Interviewer: A lone tyrosine is the only aromatic residue at this site on the putative pre-16S rRNA nuclease. The binder is a 94-residue helical minibinder.

Target sequence: MKFQQIETPIEDSLKGLKANPNIKFLCLDVGKKKIGIATGCFNLAISIPYKVIRNQGREKNVNVIMDICKKIRAENIVIGIPLRDSELETSAQYIIKFAEQLSLSRAKIYFQDESFSSCSAADLLQNTGLSRKKKDSIDDAVAASIILTNFFHRVKNLINT

Starting binder: SEEERRRRLAIKLAKLLKKFQRIIQMFKAFKRSGDEEEKEELKEEVEELIEEIEEFKEELEEESDEDDDEEIEFYILVADWMLSRLRKLRRRLQ

Co-folded model of the target and the binder:
């Protein structure tokens, strides 16, 4: 399934956001070893790191993510995707297949480009000297919260145009 | 209720993260400008945010004495993540 067929059209999201301002979002930063998870609410402009889980393969990860969605009542999932790596890269292909399975479990899926300039804890702290070489246990969840913030900014800009 | 408590804590954390991000942007601007007035404002904002996060962290620690809470423990890790960077920044602004 191609990534455009998986993604929920943003126009549909705009209608839902206007109708229900308390709609909750989950955001995923999918790495080789870990998945960072953030949660947020568009209308409150809230995005926070929520959890880090081990990457244990697509089926186990889908089950964990859908359990979190049920617990916090989030139907919307933003997934960071490294568009600079092309759709044929292993990372992008894994993310697309993972998103497909989440979509089949009734989640509304959105992709956010996490190219080098937008998404990581390192990108937030770029040129400050405040980054650590050793990764903190929560860096992936911080990255997910930045992805979600950027998604909300993109959606807000679309509303204003 | 427990749901209202969790929402309140999440809102507080989100406000602190927004202030943290703003401070990072202020520091980047100061590095470009070298403006002493911007440096002094930044020093004040850093100290204030450190105090706010420390207070929030105390609140979280009181809440974690209730028997449940990997979510609250995770929020403590996020608070410590910010404090580590802010304390380093405070040292650099000296």
């Amino acid at each position: 399934m191609k990534f455009q067929q998986i993604e929920t059209p943003i126009e549909d999201s705009l209608k839902g956001l206007k109708a229900n301002p308390n709609i909750k979002f989950l955001c995923l930063d999918v790495g080789k070893k870990k998945i960072g998870i953030a949660t947020g609410c568009f209308n409150l402009a809230i995005s926070i790191p929520y959890k880090v889980i081990r990457n244990q393969g697509r089926e186990k990860n889908v089950n964990v993510i859908m359990d979190i969605c049920k617990k916090i009542r989030a139907e919307n999932i933003v997934i960071g995707i490294p568009l600079r790596d092309s759709e044929l890269e292993t990372s992008a292909q894994y993310i697309i297949k993972f998103a497909e399975q989440l979509s089949l479990s009734r989640a509304k899926i959105y992709f956010q480009d996490e190219s080098f300039s937008s998404c990581s804890a390192a990108d937030l702290l770029q040129n400050t000297g405040l980054s650590r070489k050793k990764k903190d246990s929560i860096d992936d969840a911080v990255a997910a919260s930045i992805i979600l913030t950027n998604f909300f900014h993109r959606v807000k800009n679309l509303i204003n145009t | 209720s427990e749901e209202e408590r969790r929402r309140r804590l999440a809102i507080k954390l989100a406000k602190l993260l927004k202030k943290f991000q703003r401070i990072i942007q202020m520091f980047k601007a100061f590095k470009r400008s070298g403006d002493e007035e911007e440096k002094e404002e930044l020093k004040e904002e850093v100290e204030e945010l450190i105090e706010e996060i420390e207070e929030f962290k105390e609140e979280l620690e009181e809440e974690s004495d209730e028997d449940d809470d990997e979510e609250i423990e995770f929020y403590i890790l996020v608070a410590d993540w910010m404090l580590s960077r802010l304390r380093k920044l405070r040292r650099r602004l000296q």

How do they meet?

Designer: Binder helices 1 and 3 lie across the target strand carrying that tyrosine, Y50, and the target helices around L124 and I138. Every structure and change in binding here is computed, not measured.

Interviewer: Is I11F/V78A favourable for binding?

Designer: No, it is predicted to be strongly unfavourable. Binder I11 rests against target I46, and V78 against target P49 and I138. The variant cannot be placed reliably. Crowding at 11 or a cavity at 78 could be responsible.

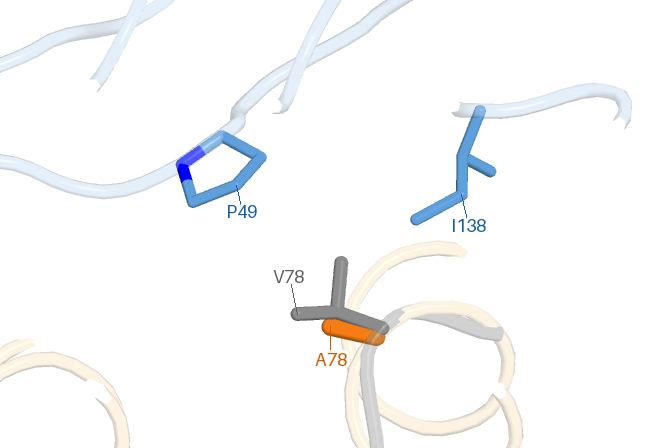
V78A overlaid on the earlier pose, with the old side chain gray, the new one orange, and target P49 and I138 blue. Throughout, dashed lines are the polar contacts of just the one model drawn; the text follows the consensus of the predictions, so the two can differ.

Interviewer: Where does A10E/L13D/F20W/R85K land relative to the working design?

Designer: Far below it in the predictions, with no dependable pose. Binder L13 touches target I48, which A10 grazes, so two acids may suit that greasy surface poorly. The replacements also alter F20, against target L124 and L125, and R85, paired with target D136.

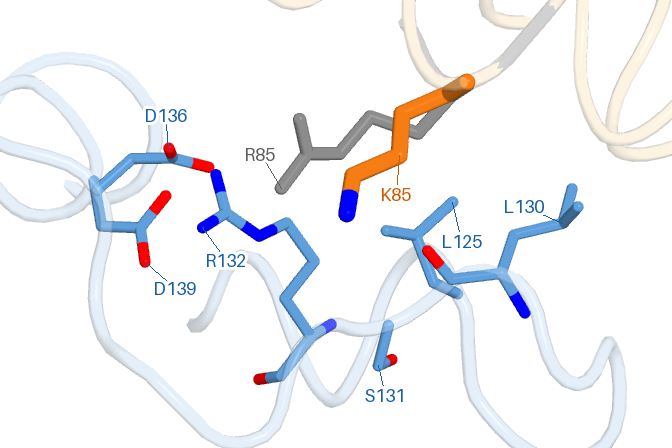
R85K overlaid on the earlier pose, near target L125, R132 and D136.

Interviewer: Which direction does binding move with I24W/K28L/K31Q/L77I?

Designer: Downward, as modelled. The pose shifts, and W24 trades target L125 for D123 and N127, while I77 still meets target I138. The lysines' hydrogen bonds to the target backbone at L124 and N127 disappear. Either that loss or tryptophan's bulk may contribute.

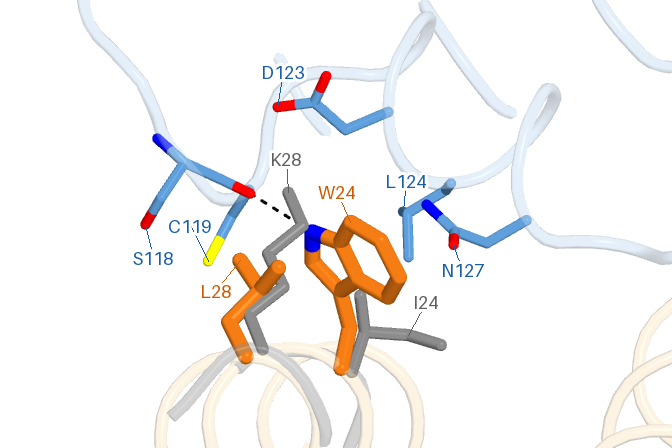
I24W/K28L with the old binder overlaid on the new pose, near target D123, L124 and N127.

Interviewer: Would you expect F74P/Y75S/L77Q/W81Q to destabilise the complex?

Designer: Yes, severe destabilisation is predicted, and no credible pose emerges. The original residues cover target I48 through K51, plus L125, I138 and V142. Three aromatic side chains go at once, and proline may also distort helix 3.

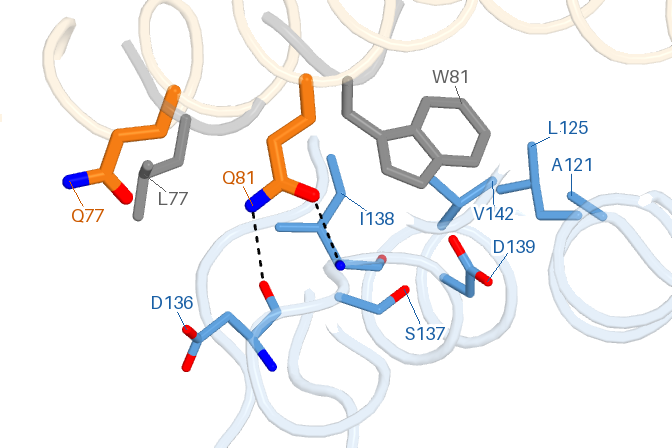
W81Q/L77Q beside target L125, I138, D139 and V142.

Interviewer: Does W81Y give better affinity?

Designer: No, predicted affinity is poorer. Tyrosine keeps the hydrogen bond to target D139 but loses target L125 and D136. The pose shifts, and binder F20 and I24 also leave target L125. Tryptophan's broader ring probably spans this hydrophobic patch better.

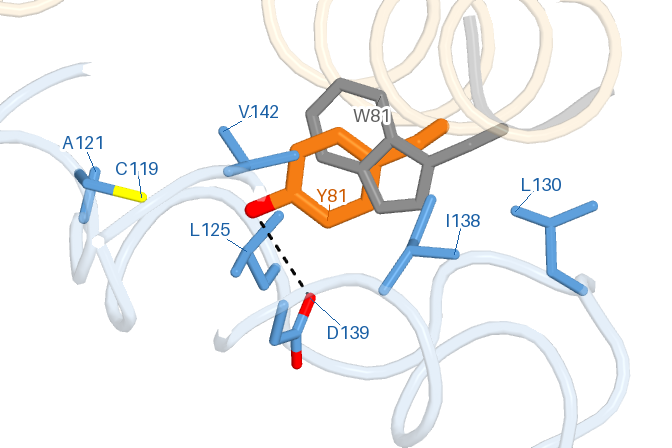
W81Y among target L125, I138, D139 and V142.

Interviewer: With A10M/F74E, does the binder become less sticky?

Designer: Yes, it is expected to be less sticky. M10 gains packing against target I46 and I48, but E74 keeps only target Y50 and K51, losing P49, I138 and A141. Glutamate is probably a poor substitute for a ring joining those nonpolar surfaces, though its effect isn't isolated.

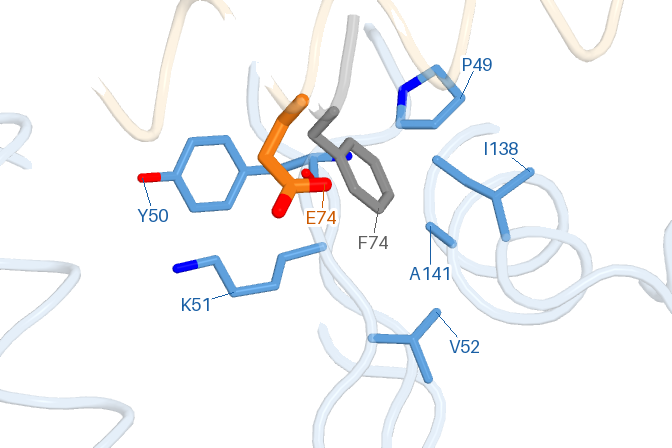
F74E near target P49, Y50, K51, I138 and A141.

Interviewer: Is K18M/F20N/R85H/L89D a favourable change?

Designer: No, the prediction is very unfavourable. In a shifted pose, M18 has no lasting contact, N20 only brushes target L124, H85 lacks the salt bridge to target D136, and D89 leaves target L130. Putting polar groups against leucines may be part of the cost.

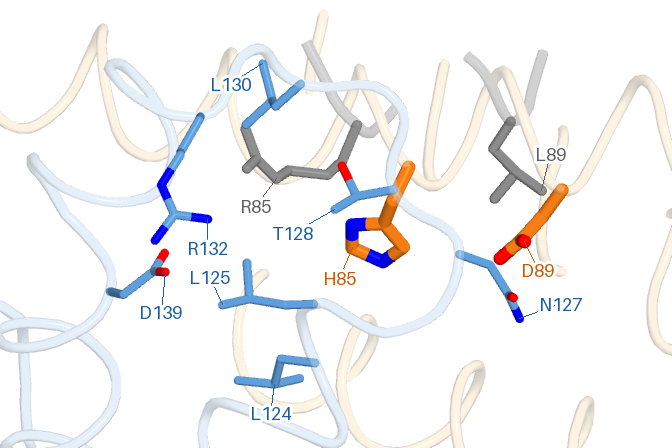
R85H/L89D near target N127, T128, L130 and R132.

Interviewer: Where does R7M/Q25R land?

Designer: Above the working design in predicted binding, so both replacements carry forward. R7 has no stable partner, whereas M7 lies against target L44. Position 25 stays unengaged, and binder K28 gains a hydrogen bond to the backbone of target D123. The new hydrophobic contact plausibly helps, but neither replacement is tested alone.

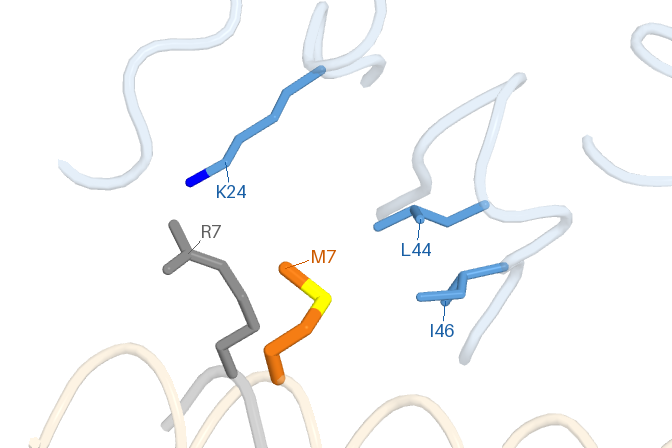
R7M beside target K24, L44 and I46.

Interviewer: Which way does binding move with E71K?

Designer: Sharply downward in the prediction. Binder E71 leans on target Y50 and hydrogen-bonds to it. Lysine does neither, and the pose shifts. Its positive charge may be unwelcome near target K51.

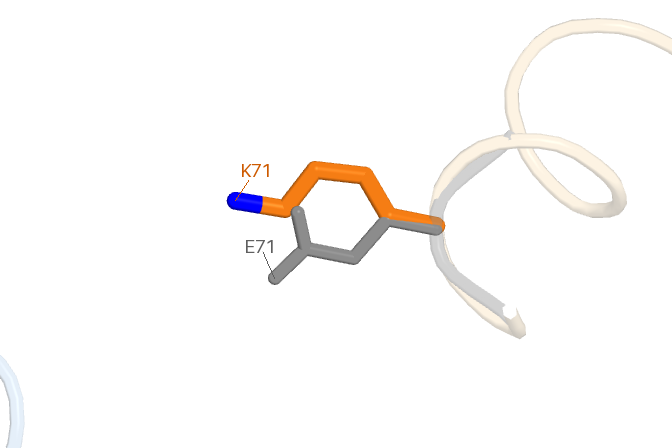
E71K with the old binder overlaid on the new pose and no target residue close enough to draw.

Interviewer: Would you expect A14H to destabilise the complex?

Designer: No, it is predicted to stabilise it, and H14 joins the working design. Histidine keeps alanine's contact with target I46 and adds a hydrogen bond to the backbone of target S47, which probably secures helix 1 against the strand.

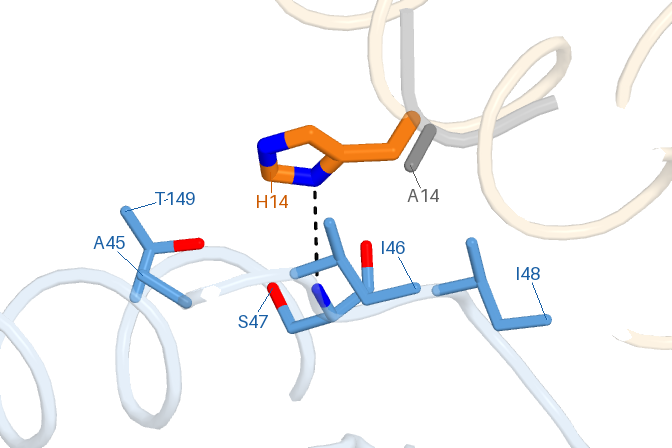
A14H beside target A45, I46 and S47.

Interviewer: Does E71Q improve affinity?

Designer: No, computed affinity is about equal, so E71 stays. Glutamine retains contact with target Y50 and bonds to its backbone. Set beside the lysine trial, this suggests the position tolerates losing its negative charge, but not reversing it.

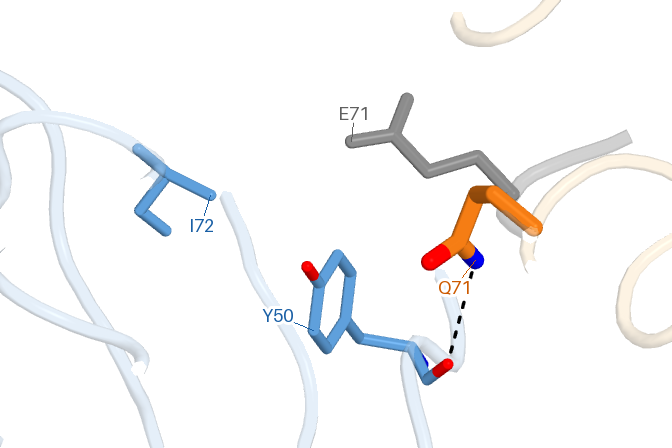
E71Q near target Y50 and I72.

Interviewer: Is the binder less sticky with I24T/F74V?

Designer: Yes, less sticky as modelled. The pose shifts, T24 exchanges target L125 for A121, and V74 reaches only target Y50, where phenylalanine also covers target P49, K51, V52, I138 and A141. The smaller side chains probably leave gaps.

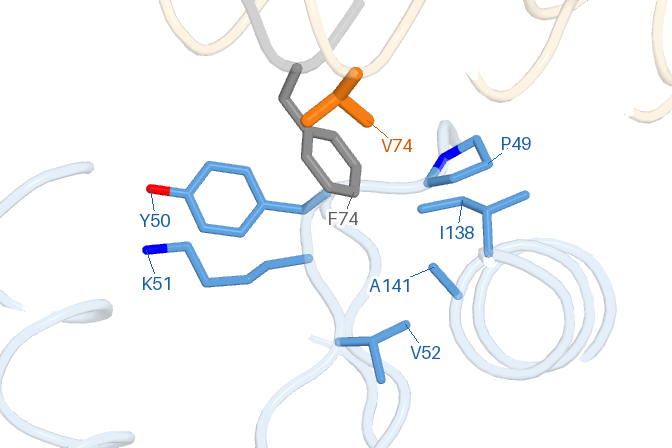
F74V near target P49, Y50, I138 and A141.

Interviewer: Is L17V/E70Q favourable?

Designer: No, it is predicted to be highly unfavourable, with no trustworthy pose. Binder L17 contacts target P49, and E70 forms a salt bridge with target K51. Valine is shorter and less suited to helices, and glutamine is uncharged, so either could matter.

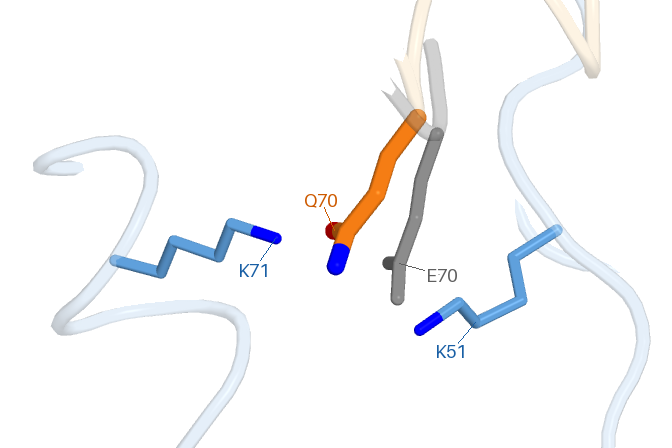
E70Q overlaid on the earlier pose, near target K51 and K71.

Interviewer: Where does E71Q/K88R land?

Designer: On par in the predictions, so the working design is unchanged. Q71 again bonds to target Y50. R88 keeps lysine's packing against target L130 and moves its backbone hydrogen bond from target G129 to L130, but approaches the like-charged target R132. Gains and losses may cancel.

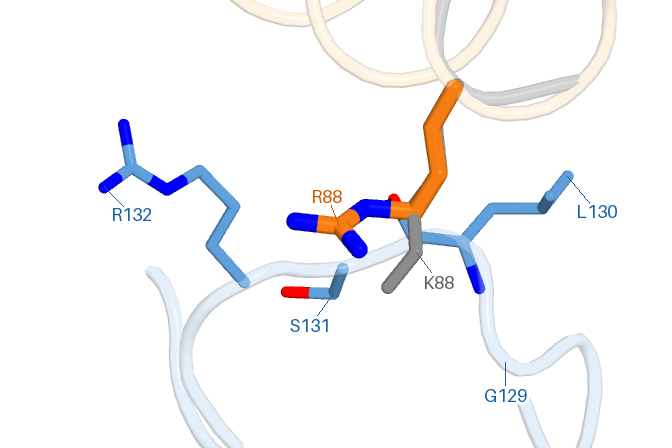
K88R beside target G129, L130, S131 and R132.

Interviewer: Which direction does binding move with E2L/Q21F/E71Q/K88R?

Designer: Upward, as computed, and all four are kept. Q21 touches only target L124, while F21 also reaches target V142 and I146. Q71 holds target Y50, R88 meets target L130, and position 2 stays unengaged. Since E71Q/K88R is neutral, the ring filling a hydrophobic patch is the likeliest explanation, although E2L isn't separated from it.

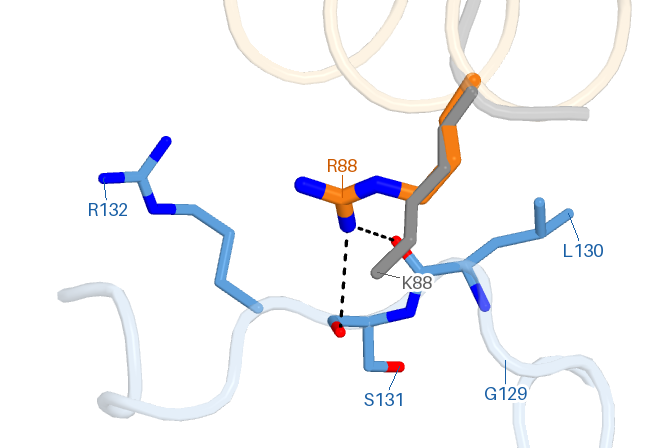
K88R near target G129, L130, S131 and R132.

Interviewer: Which design is best overall?

Designer: The one carrying E2L/R7M/A14H/Q21F/Q25R/E71Q/K88R. It is predicted to bind far better than the start, with a confidently modelled interface.

Its sequence: SLEERRMRLAIKLHKLLKKFFRIIRMFKAFKRSGDEEEKEELKEEVEELIEEIEEFKEELEEESDEDDDEQIEFYILVADWMLSRLRRLRRRLQ

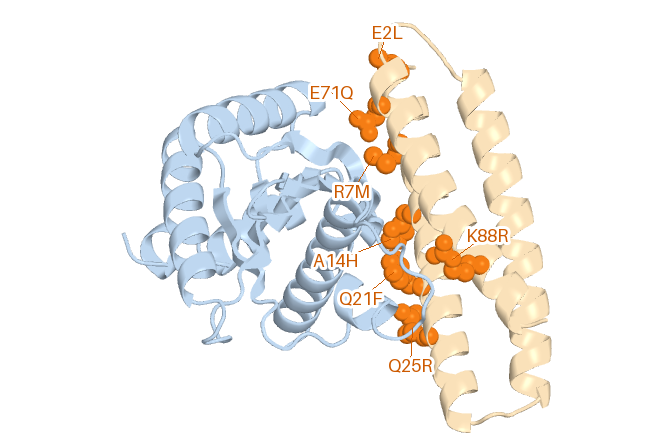
The whole final complex, with the target pale blue, the binder pale orange, and side chains that differ from the start as orange spheres.

Interviewer: What does this target want from a binder?

Designer: The predictions favour large aromatics at the centre: F74 linking target Y50 with I138, W81 spanning target L125 and V142 while bonding to D139, and F21 reaching target I146. Around them they favour nonpolar side chains at binder 7, 13, 17 and 78 along the strand, and at 24 and 89 against target leucines, though much of that evidence comes from combined replacements.

Polar side chains fit where they reach the target backbone, as binder H14, K28 and K31 do, and position 71 accepts glutamate or glutamine. The predictions argue against lysine at 71, shrinking the central aromatics, putting acids against hydrophobic patches, and proline within helix 3.